The target is an oligoketide cyclase/lipid transport protein from Oceanospirillales.

Target sequence: MAVVIDRSALVRYSPLQMYALVNDVTRYSEFLDGVASTRVFEQSESHMLAELVLSKLGVRVILVTRNTLVTGEVIKLQLEKGPFKNLIGEWHFRPLGDSGCKVSLHLVFEPENKLLGKAVGTVMSQVGGQLVSSFCQRADQIYG

Starting antibody Fv, with VH and VL each numbered sequentially: VH: QVQLQESGAEVMKPGASVKISCKATGYTFTSYPMEWMKQRPGGGLEYIGEIYPSKGRTYYNEKFKGKATFTADTSSNTAYMQLSSLTSEDSAVYYCARGSGALDYWGQGTTLTVSS VL: DIELTQSPATLSVTPGDSVSLSCRASQSVIINLHWYQQKSHEPPRLLIKYATTRMSGIPSRFSGSGSGTDFTLSINSVETEDFGMYFCGQTKPRPITFGGGTKLEIK

Predicted complex (target, then binder):
């Protein structure tokens, strides 16, 4: 059964500022609860292959995504490897007025069946559900 | 007020080791990585690496692996860098700086002179 | 490693002149490019973080612009205390790297 996470927030930082924070995957473990480590295997202006190790409630999830990037506008996430039947995500950074941004995340995933699938799904839901608010807090710390 | 106080200047012989300290005050030491830099006379800045004091996680620039070793003492809010097997190429000013996405506060610098 | 190329190497100006310092990255750092000032016998001081965000206490005559690979530090009406070295540094991928610097000196 697919899980859908939809979150958005309005911030006083530009789309490019918020894009830069979300695209800086190597810094995630500094401030994102439940992200134990990250690794970037490939990176260009339009693509990224990255690994996230999630650790929460005694459960460890290793996730690799292939990301399609449009600078300052969108980050699309596609599952490369992990304990999911599927995982697709999209970050959007929409201009608001002269200096603001609407940051949104649409994340859809389905854990692999049975044994560990419920625990994996819970970890992903908790981490995913807090991402937008965590990046907004980070933006206040970094740009504020 | 954030302050980073480094240990004093050192004059060392080749082959020796030195341990430079960086005492942090004015912020929560365990909340930020400590970054280390080298600057030779007339030269630019080189990044050595970092330590995240809360768990001791480190990153070393490949150029300095085997040369530099980072530790941190959270009870004294002090980061340390040990430089081993010193050569004249290690003569430089060494800085610690707090990482907050940028390098927002810097120590005063520790001058290391290695001569025979 | 990302190479940062600063130009010019030296700027000779009279107080009151306005100047621009350039930093070019070998690949995009998006906005993870920062500007530091270093005066003789002092540690570097962070002036501008994330391309455009001026640090508290830095005079408004300093401003930063750019994104991606091309970045500029502008000083509007240089004052005598502004002379010294200016470095750009990036913090997007590790290792952190710095430009070679621009020396701002009195003409």
């Amino acid at each position: 059964m697919a899980v859908v996470i939809d979150r958005s927030a309005l911030v006083r930082y530009s789309p490019l500022q918020m894009y830069a924070l979300v695209n800086d995957v190597t810094r995630y473990s500094e401030f994102l609860d439940g992200v134990a480590s990250t690794r970037v295997f490939e990176q260009s202006e339009s693509h990224m292959l990255a690994e996230l190790v999630l650790s929460k409630l005694g459960v460890r999830v290793i996730l690799v995504t292939r990301n399609t990037l449009v600078t300052g506008e969108v980050i699309k996430l596609q599952l490369e490897k992990g304990p999911f039947k599927n995982l697709i995500g999209e970050w959007h950074f929409r201009p608001l007025g002269d200096s603001g941004c609407k940051v949104s995340l649409h994340l859809v995933f389905e854990p692999e069946n049975k044994l560990l699938g419920k625990a994996v799904g819970t970890v992903m839901s908790q981490v995913g559900g807090q991402l937008v608010s965590s990046f907004c807090q980070r933006a206040d710390q970094i740009y504020g | 007020q954030v302050q980073l106080q480094e240990s004093g200047a050192e004059v060392m012989k080749p082959g020796a080791s030195v341990k430079i300290s960086c005492k942090a005050t004015g912020y929560t030491f365990t909340s930020y990585p400590m970054e280390w830099m080298k600057q030779r006379p007339g030269g630019g800045l080189e990044y050595i690496g970092e330590i995240y004091p809360s768990k001791g996680r480190t990153y070393y620039n490949e150029k300095f692996k085997g040369k530099a070793t980072f530790t941190a003492d959270t009870s004294s809010n002090t980061a340390y860098m040990q430089l081993s097997s010193l050569t004249s190429e290690d003569s430089a000013v060494y800085y610690c700086a707090r990482g907050s996405g940028a390098l927002d506060y810097w120590g005063q610098g520790t001058t290391l002179t290695v001569s025979s | 490693d990302i190479e940062l190329t600063q130009s010019p190497a030296t700027l000779s100006v009279t107080p009151g002149d306005s100047v621009s310092l350039s930093c070019r990255a070998s690949q995009s750092v998006i906005i993870n490019l920062h500007w530091y000032q270093q005066k003789s016998h002092e540690p570097p001081r962070l002036l501008i973080k994330y391309a455009t965000t001026r640090m508290s206490g830095i005079p408004s005559r300093f401003s930063g612009s750019g994104s991606g690979t091309d970045f500029t530090l502008s000083i509007n009406s240089v004052e005598t205390e502004d002379f010294g070295m200016y470095f750009c540094g990036q913090t997007k991928p590790r290792p952190i790297t710095f430009g070679g610097g621009t020396k701002l000196e009195i003409k």

All structures and effects described here are unverified predictions from a structural model.

The first step replaced VH tyrosine 32 with glycine and VL tyrosine 50 with threonine. Predicted recognition was far poorer than in the starting design, and no reliable pose emerged. VL Tyr50 had packed against target Ile142 and Tyr143, while VH Tyr32 had no steady contact. Losing the VL ring may have mattered, but the replacements were not separated.

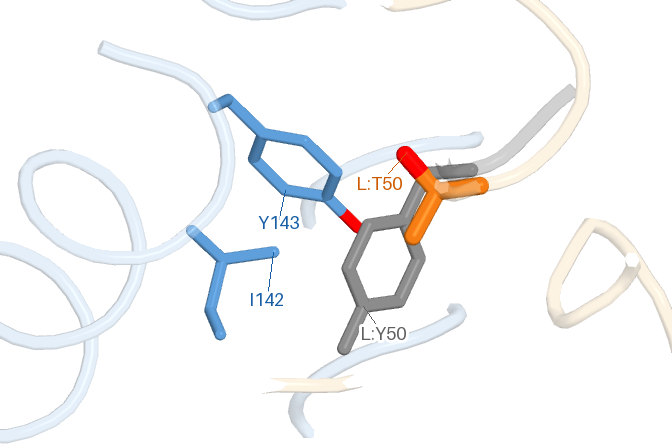
VL tyrosine 50 to threonine beside target Ile142 and Tyr143, with the old side chain gray, the new one orange and the target blue. Throughout, dashed lines are the polar contacts of just the one model drawn; the text follows the consensus of the predictions, so the two can differ.

The pair VL isoleucine 30 to valine and VL tyrosine 50 to phenylalanine was likely neutral for binding. Valine kept target Leu16 and Ala20 but lost Tyr19 and Asn23. Phenylalanine still lay against target Ile142 and Tyr143, suggesting that the hydroxyl was dispensable.

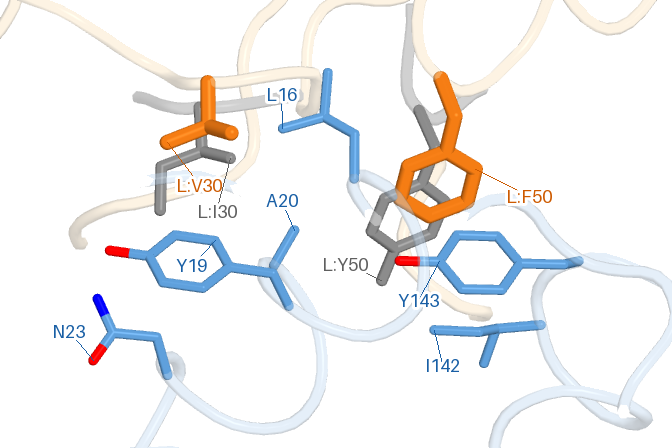
VL isoleucine 30 to valine and tyrosine 50 to phenylalanine, with target Leu16, Tyr19, Ala20, Asn23, Ile142 and Tyr143.

The binder carrying VL arginine 94 to glutamate underperformed the running best in predicted binding. Arginine had formed a salt bridge with target Glu30, despite lying near the like-charged Arg27. Glutamate found no steady partner and the pose shifted, plausibly because that bridge was gone.

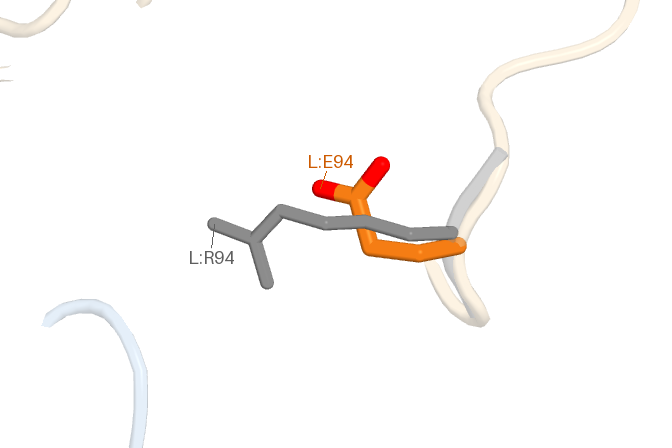
VL arginine 94 to glutamate, with the old binder overlaid on the new pose and no target residue near enough to draw.

Carrying VL isoleucine 31 to methionine, the binder was predicted to bind far worse, with no dependable pose. Isoleucine had nestled among target Leu16, Gln17, Ala20 and Tyr143. Methionine is also hydrophobic but longer and unbranched, so shape probably mattered here.

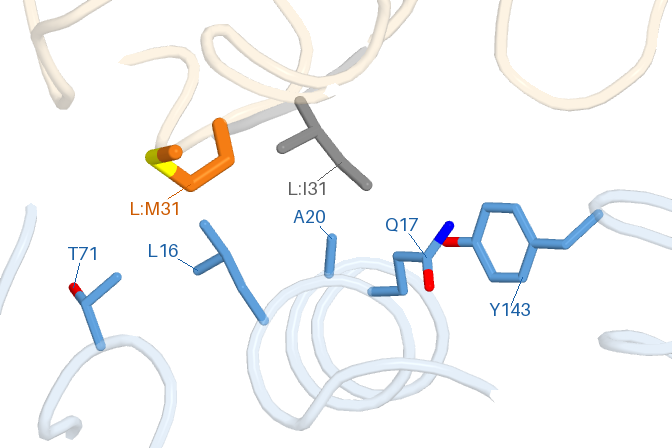
VL isoleucine 31 to methionine among target Leu16, Gln17, Ala20 and Tyr143.

With VH leucine 103 to phenylalanine and VL proline 93 to tyrosine in place, the model appeared to outbind the running best, and both were kept. VL Tyr93 reached target Gln43 and Ser44, where proline had made no steady contact. Neither residue at VH 103 engaged the target, though an indirect contribution remained possible.

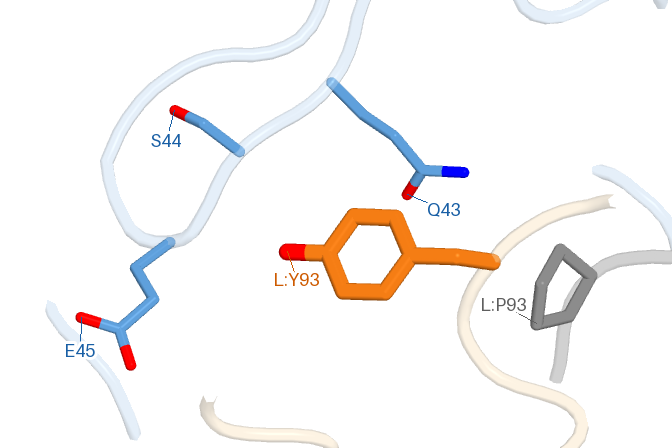
VL proline 93 to tyrosine near target Gln43, Ser44 and Glu45.

The VL threonine 91 to serine variant was predicted to bind more strongly, and became the running best. Threonine had by then no steady contact, and serine only grazed target Arg27. However, VH Ser100 gained hydrogen bonds to target Glu30 and Arg138, so removing a methyl group may have let the neighboring loops settle.

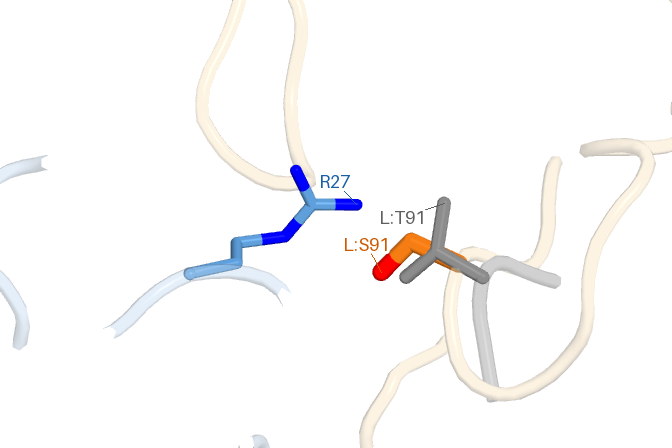
VL threonine 91 to serine beside target Arg27.

In the VL tyrosine 93 to glutamine variant, predicted recognition about equaled that of the running best. Packing on target Gln43 faded to a light touch, while VL Ile30 regained target Ala20. The ring seemed inessential, although Tyr93 was retained.

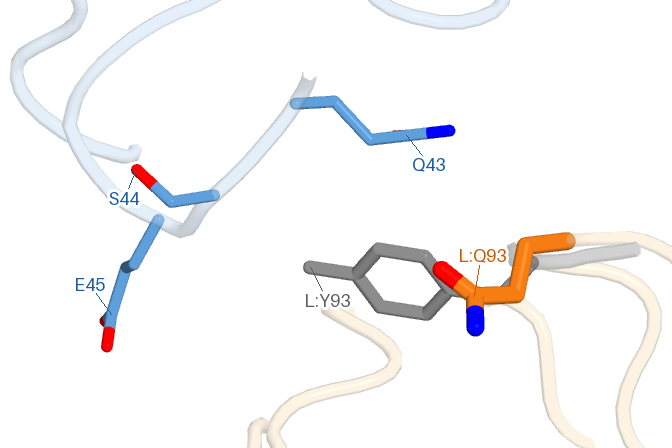
VL tyrosine 93 to glutamine near target Gln43, Ser44 and Glu45.

Together, VL serine 28 to aspartate and VL asparagine 32 to tyrosine were likely very detrimental to binding. Aspartate put a negative charge against target Glu45. Tyrosine packed on target Ala20 and Asp24, which asparagine had only brushed, and hydrogen-bonded to the Ala20 backbone. Hydrogen bonds from VH Ser100 to target Glu30 and VL Lys92 to target Gln43 disappeared. Repulsion, bulk or both could have been responsible.

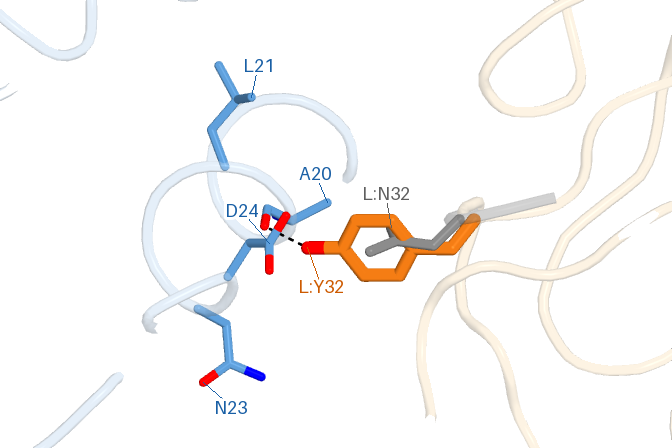
VL asparagine 32 to tyrosine with target Ala20, Leu21, Asn23 and Asp24.

The binder with VH glycine 101 to arginine fell far below the running best in predicted binding. Glycine had just reached target Arg27, whereas arginine pressed a like charge against it. Contacts from VH Pro33, VH Ser100 and VL Lys49 to target Glu30, Arg138 and Ile142, respectively, were lost. Crowding was a plausible cause, perhaps compounded by repulsion.

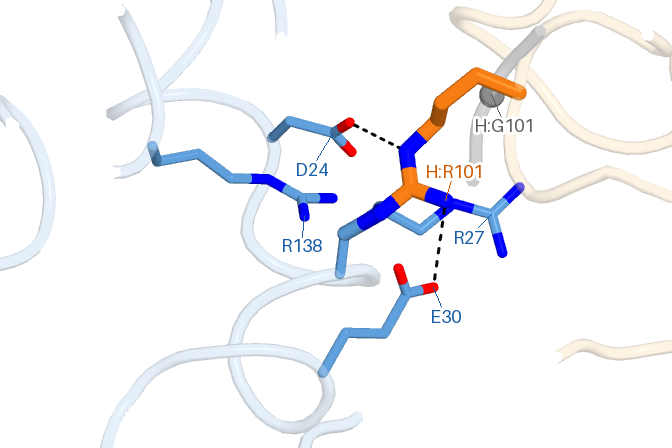
VH glycine 101 to arginine among target Asp24, Arg27, Glu30 and Arg138.

Carrying VH tyrosine 52 to threonine and VH serine 100 to histidine, the binder was expected to bind worse. Threonine gave up the ring's packing on target Glu30. Histidine kept serine's hydrogen bond to Glu30 but merely packed on target Arg138, which serine had also hydrogen-bonded. Either loss could have contributed.

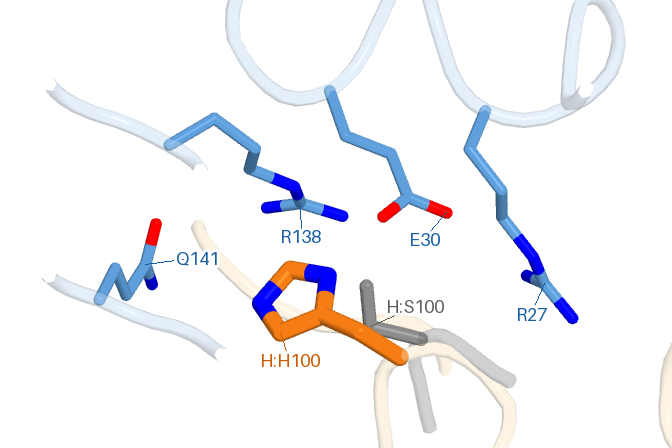
VH serine 100 to histidine with target Arg27, Glu30, Arg138 and Gln141.

With VL threonine 53 to isoleucine and VL lysine 92 to serine, the binder appeared in the model to surpass the running best, and both were carried forward. Isoleucine packed on target Tyr143 as threonine had, offering the ring a more hydrophobic partner. Serine maintained a hydrogen bond to target Gln43, through its backbone. Neither replacement was tried alone.

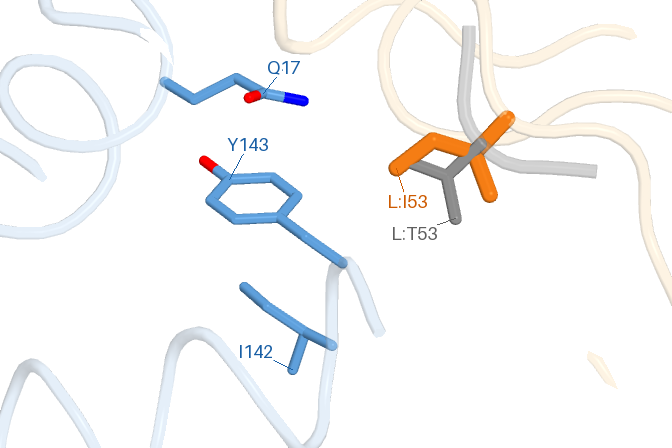
VL threonine 53 to isoleucine near target Gln17, Ile142 and Tyr143.

The variant combining VH lysine 55 to tryptophan with VL arginine 94 to alanine bound less strongly in the prediction. Tryptophan added packing on target Ser29, but VH Arg57 lost its hydrogen bond there, and alanine gave up arginine's packing on target Thr26. New polar contacts elsewhere evidently did not compensate.

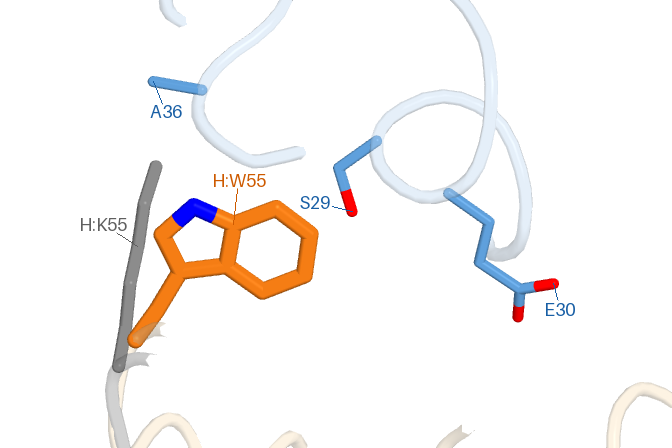
VH lysine 55 to tryptophan near target Ser29, Glu30 and Ala36.

In the VH glycine 101 to tyrosine variant, predicted recognition was far poorer than in the running best. Tyrosine packed on target Asp24 and Arg27, and VH Glu50 and Tyr52 gained polar contacts with Arg27, so the contacts did not explain the decline. Since arginine had also fared badly, the position probably needed glycine's small size or flexibility.

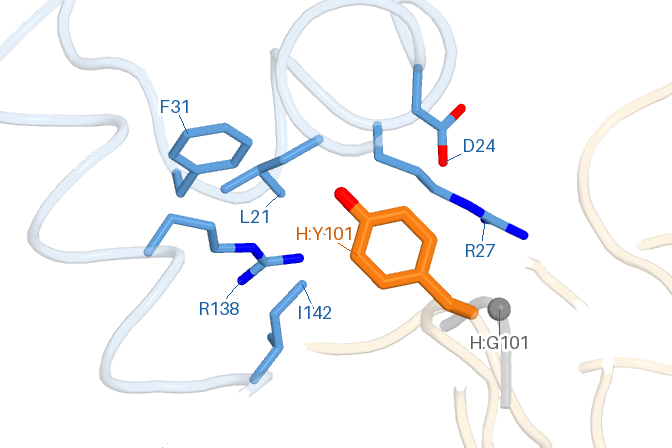
VH glycine 101 to tyrosine with target Asp24, Arg27, Phe31, Arg138 and Ile142.

The combination of VH proline 33 to tyrosine and VL lysine 49 to isoleucine was likely highly detrimental to binding, and gave no credible pose. Proline had only skimmed target Glu30, perhaps leaving little room for a ring. The framework lysine had hydrogen-bonded to the backbone of target Ile142, which isoleucine's side chain cannot do.

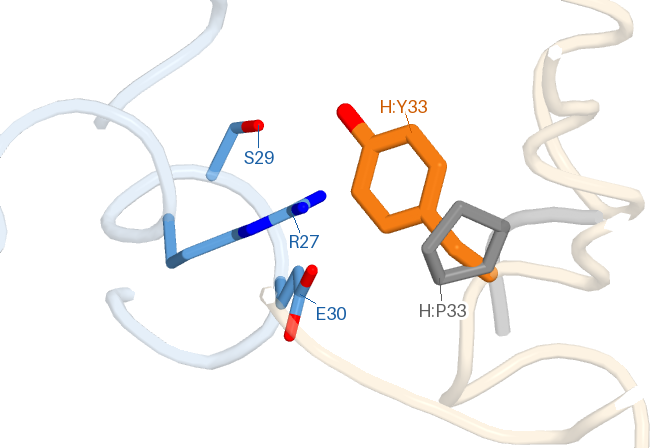
VH proline 33 to tyrosine near target Arg27, Ser29 and Glu30.

The binder carrying VH serine 100 to isoleucine and VL isoleucine 30 to glycine greatly underperformed the running best in predicted binding. VH Ile100 traded the hydrogen bond to target Glu30 for packing on Arg138, Gln141 and Ile142. Glycine abandoned target Leu16, Tyr19 and Ala20. The pose shifted and VL lost contacts with target Thr26, Gln43 and Glu45, perhaps because two anchors went at once.

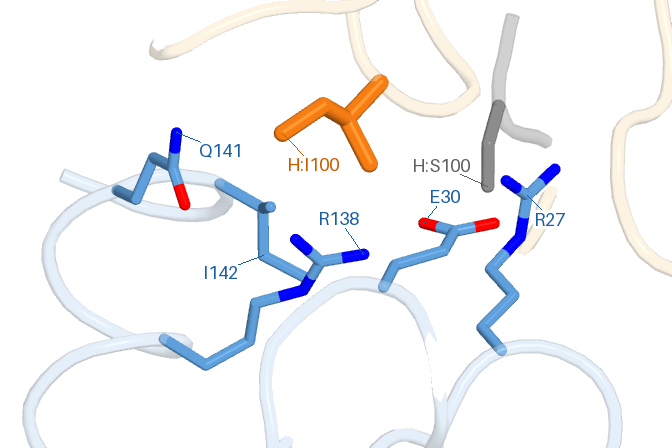
VH serine 100 to isoleucine with target Glu30, Arg138, Gln141 and Ile142.

Carrying VH tyrosine 32 to tryptophan and VL tyrosine 50 to phenylalanine, the binder was predicted to bind much like the running best, which stayed unchanged. Tryptophan made fuller contact with target Gln141 without evident benefit. Phenylalanine again preserved the packing on target Ile142 and Tyr143.

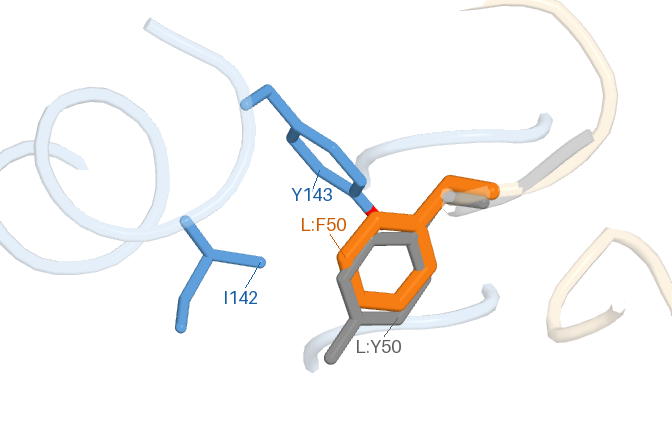
VL tyrosine 50 to phenylalanine beside target Ile142 and Tyr143.

The best design overall carried VH leucine 103 to phenylalanine and, in VL, threonine 53 to isoleucine, threonine 91 to serine, lysine 92 to serine and proline 93 to tyrosine. Its predicted binding was far better than at the start, with a confidently modelled interface.

Final sequence: VH: QVQLQESGAEVMKPGASVKISCKATGYTFTSYPMEWMKQRPGGGLEYIGEIYPSKGRTYYNEKFKGKATFTADTSSNTAYMQLSSLTSEDSAVYYCARGSGAFDYWGQGTTLTVSS VL: DIELTQSPATLSVTPGDSVSLSCRASQSVIINLHWYQQKSHEPPRLLIKYATIRMSGIPSRFSGSGSGTDFTLSINSVETEDFGMYFCGQSSYRPITFGGGTKLEIK

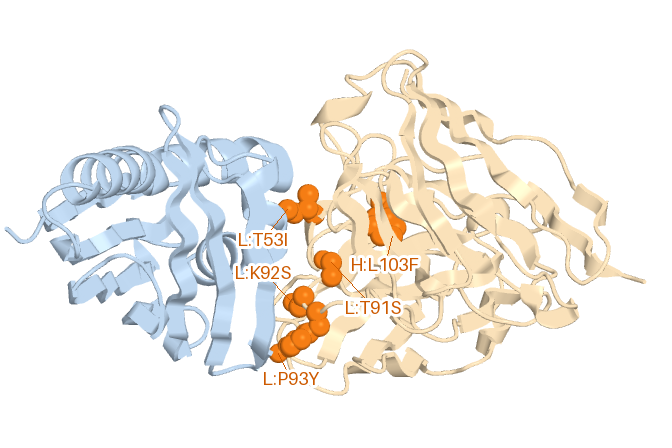
The final complex, with the target pale blue, the binder pale orange and side chains differing from the start as orange spheres.

The predictions favored hydrophobic VL side chains against the target helices bearing Leu16, Ala20, Ile142 and Tyr143: isoleucine at 31, isoleucine or valine at 30, an aromatic ring at 50 and possibly isoleucine at 53. Polar contacts surrounded this patch, with VH Tyr52 and Ser100 on target Glu30, VH Arg57 on target Ser29, VL Lys49 on the target Ile142 backbone and the VL Ser92 backbone on target Gln43. VL 94 did best as arginine, while VL 93 accepted tyrosine or glutamine.

Near target Arg27, the predictions favored small residues, namely serine at VL 91 and glycine at VH 101. They disfavored large side chains at VH 101, methionine at VL 31 and glutamate at VL 94. Less certainly, since these came in pairs, they disfavored an acid facing target Glu45, rings at VL 32 or VH 33, and stripping away the side chains at VL 30, 49 or 50.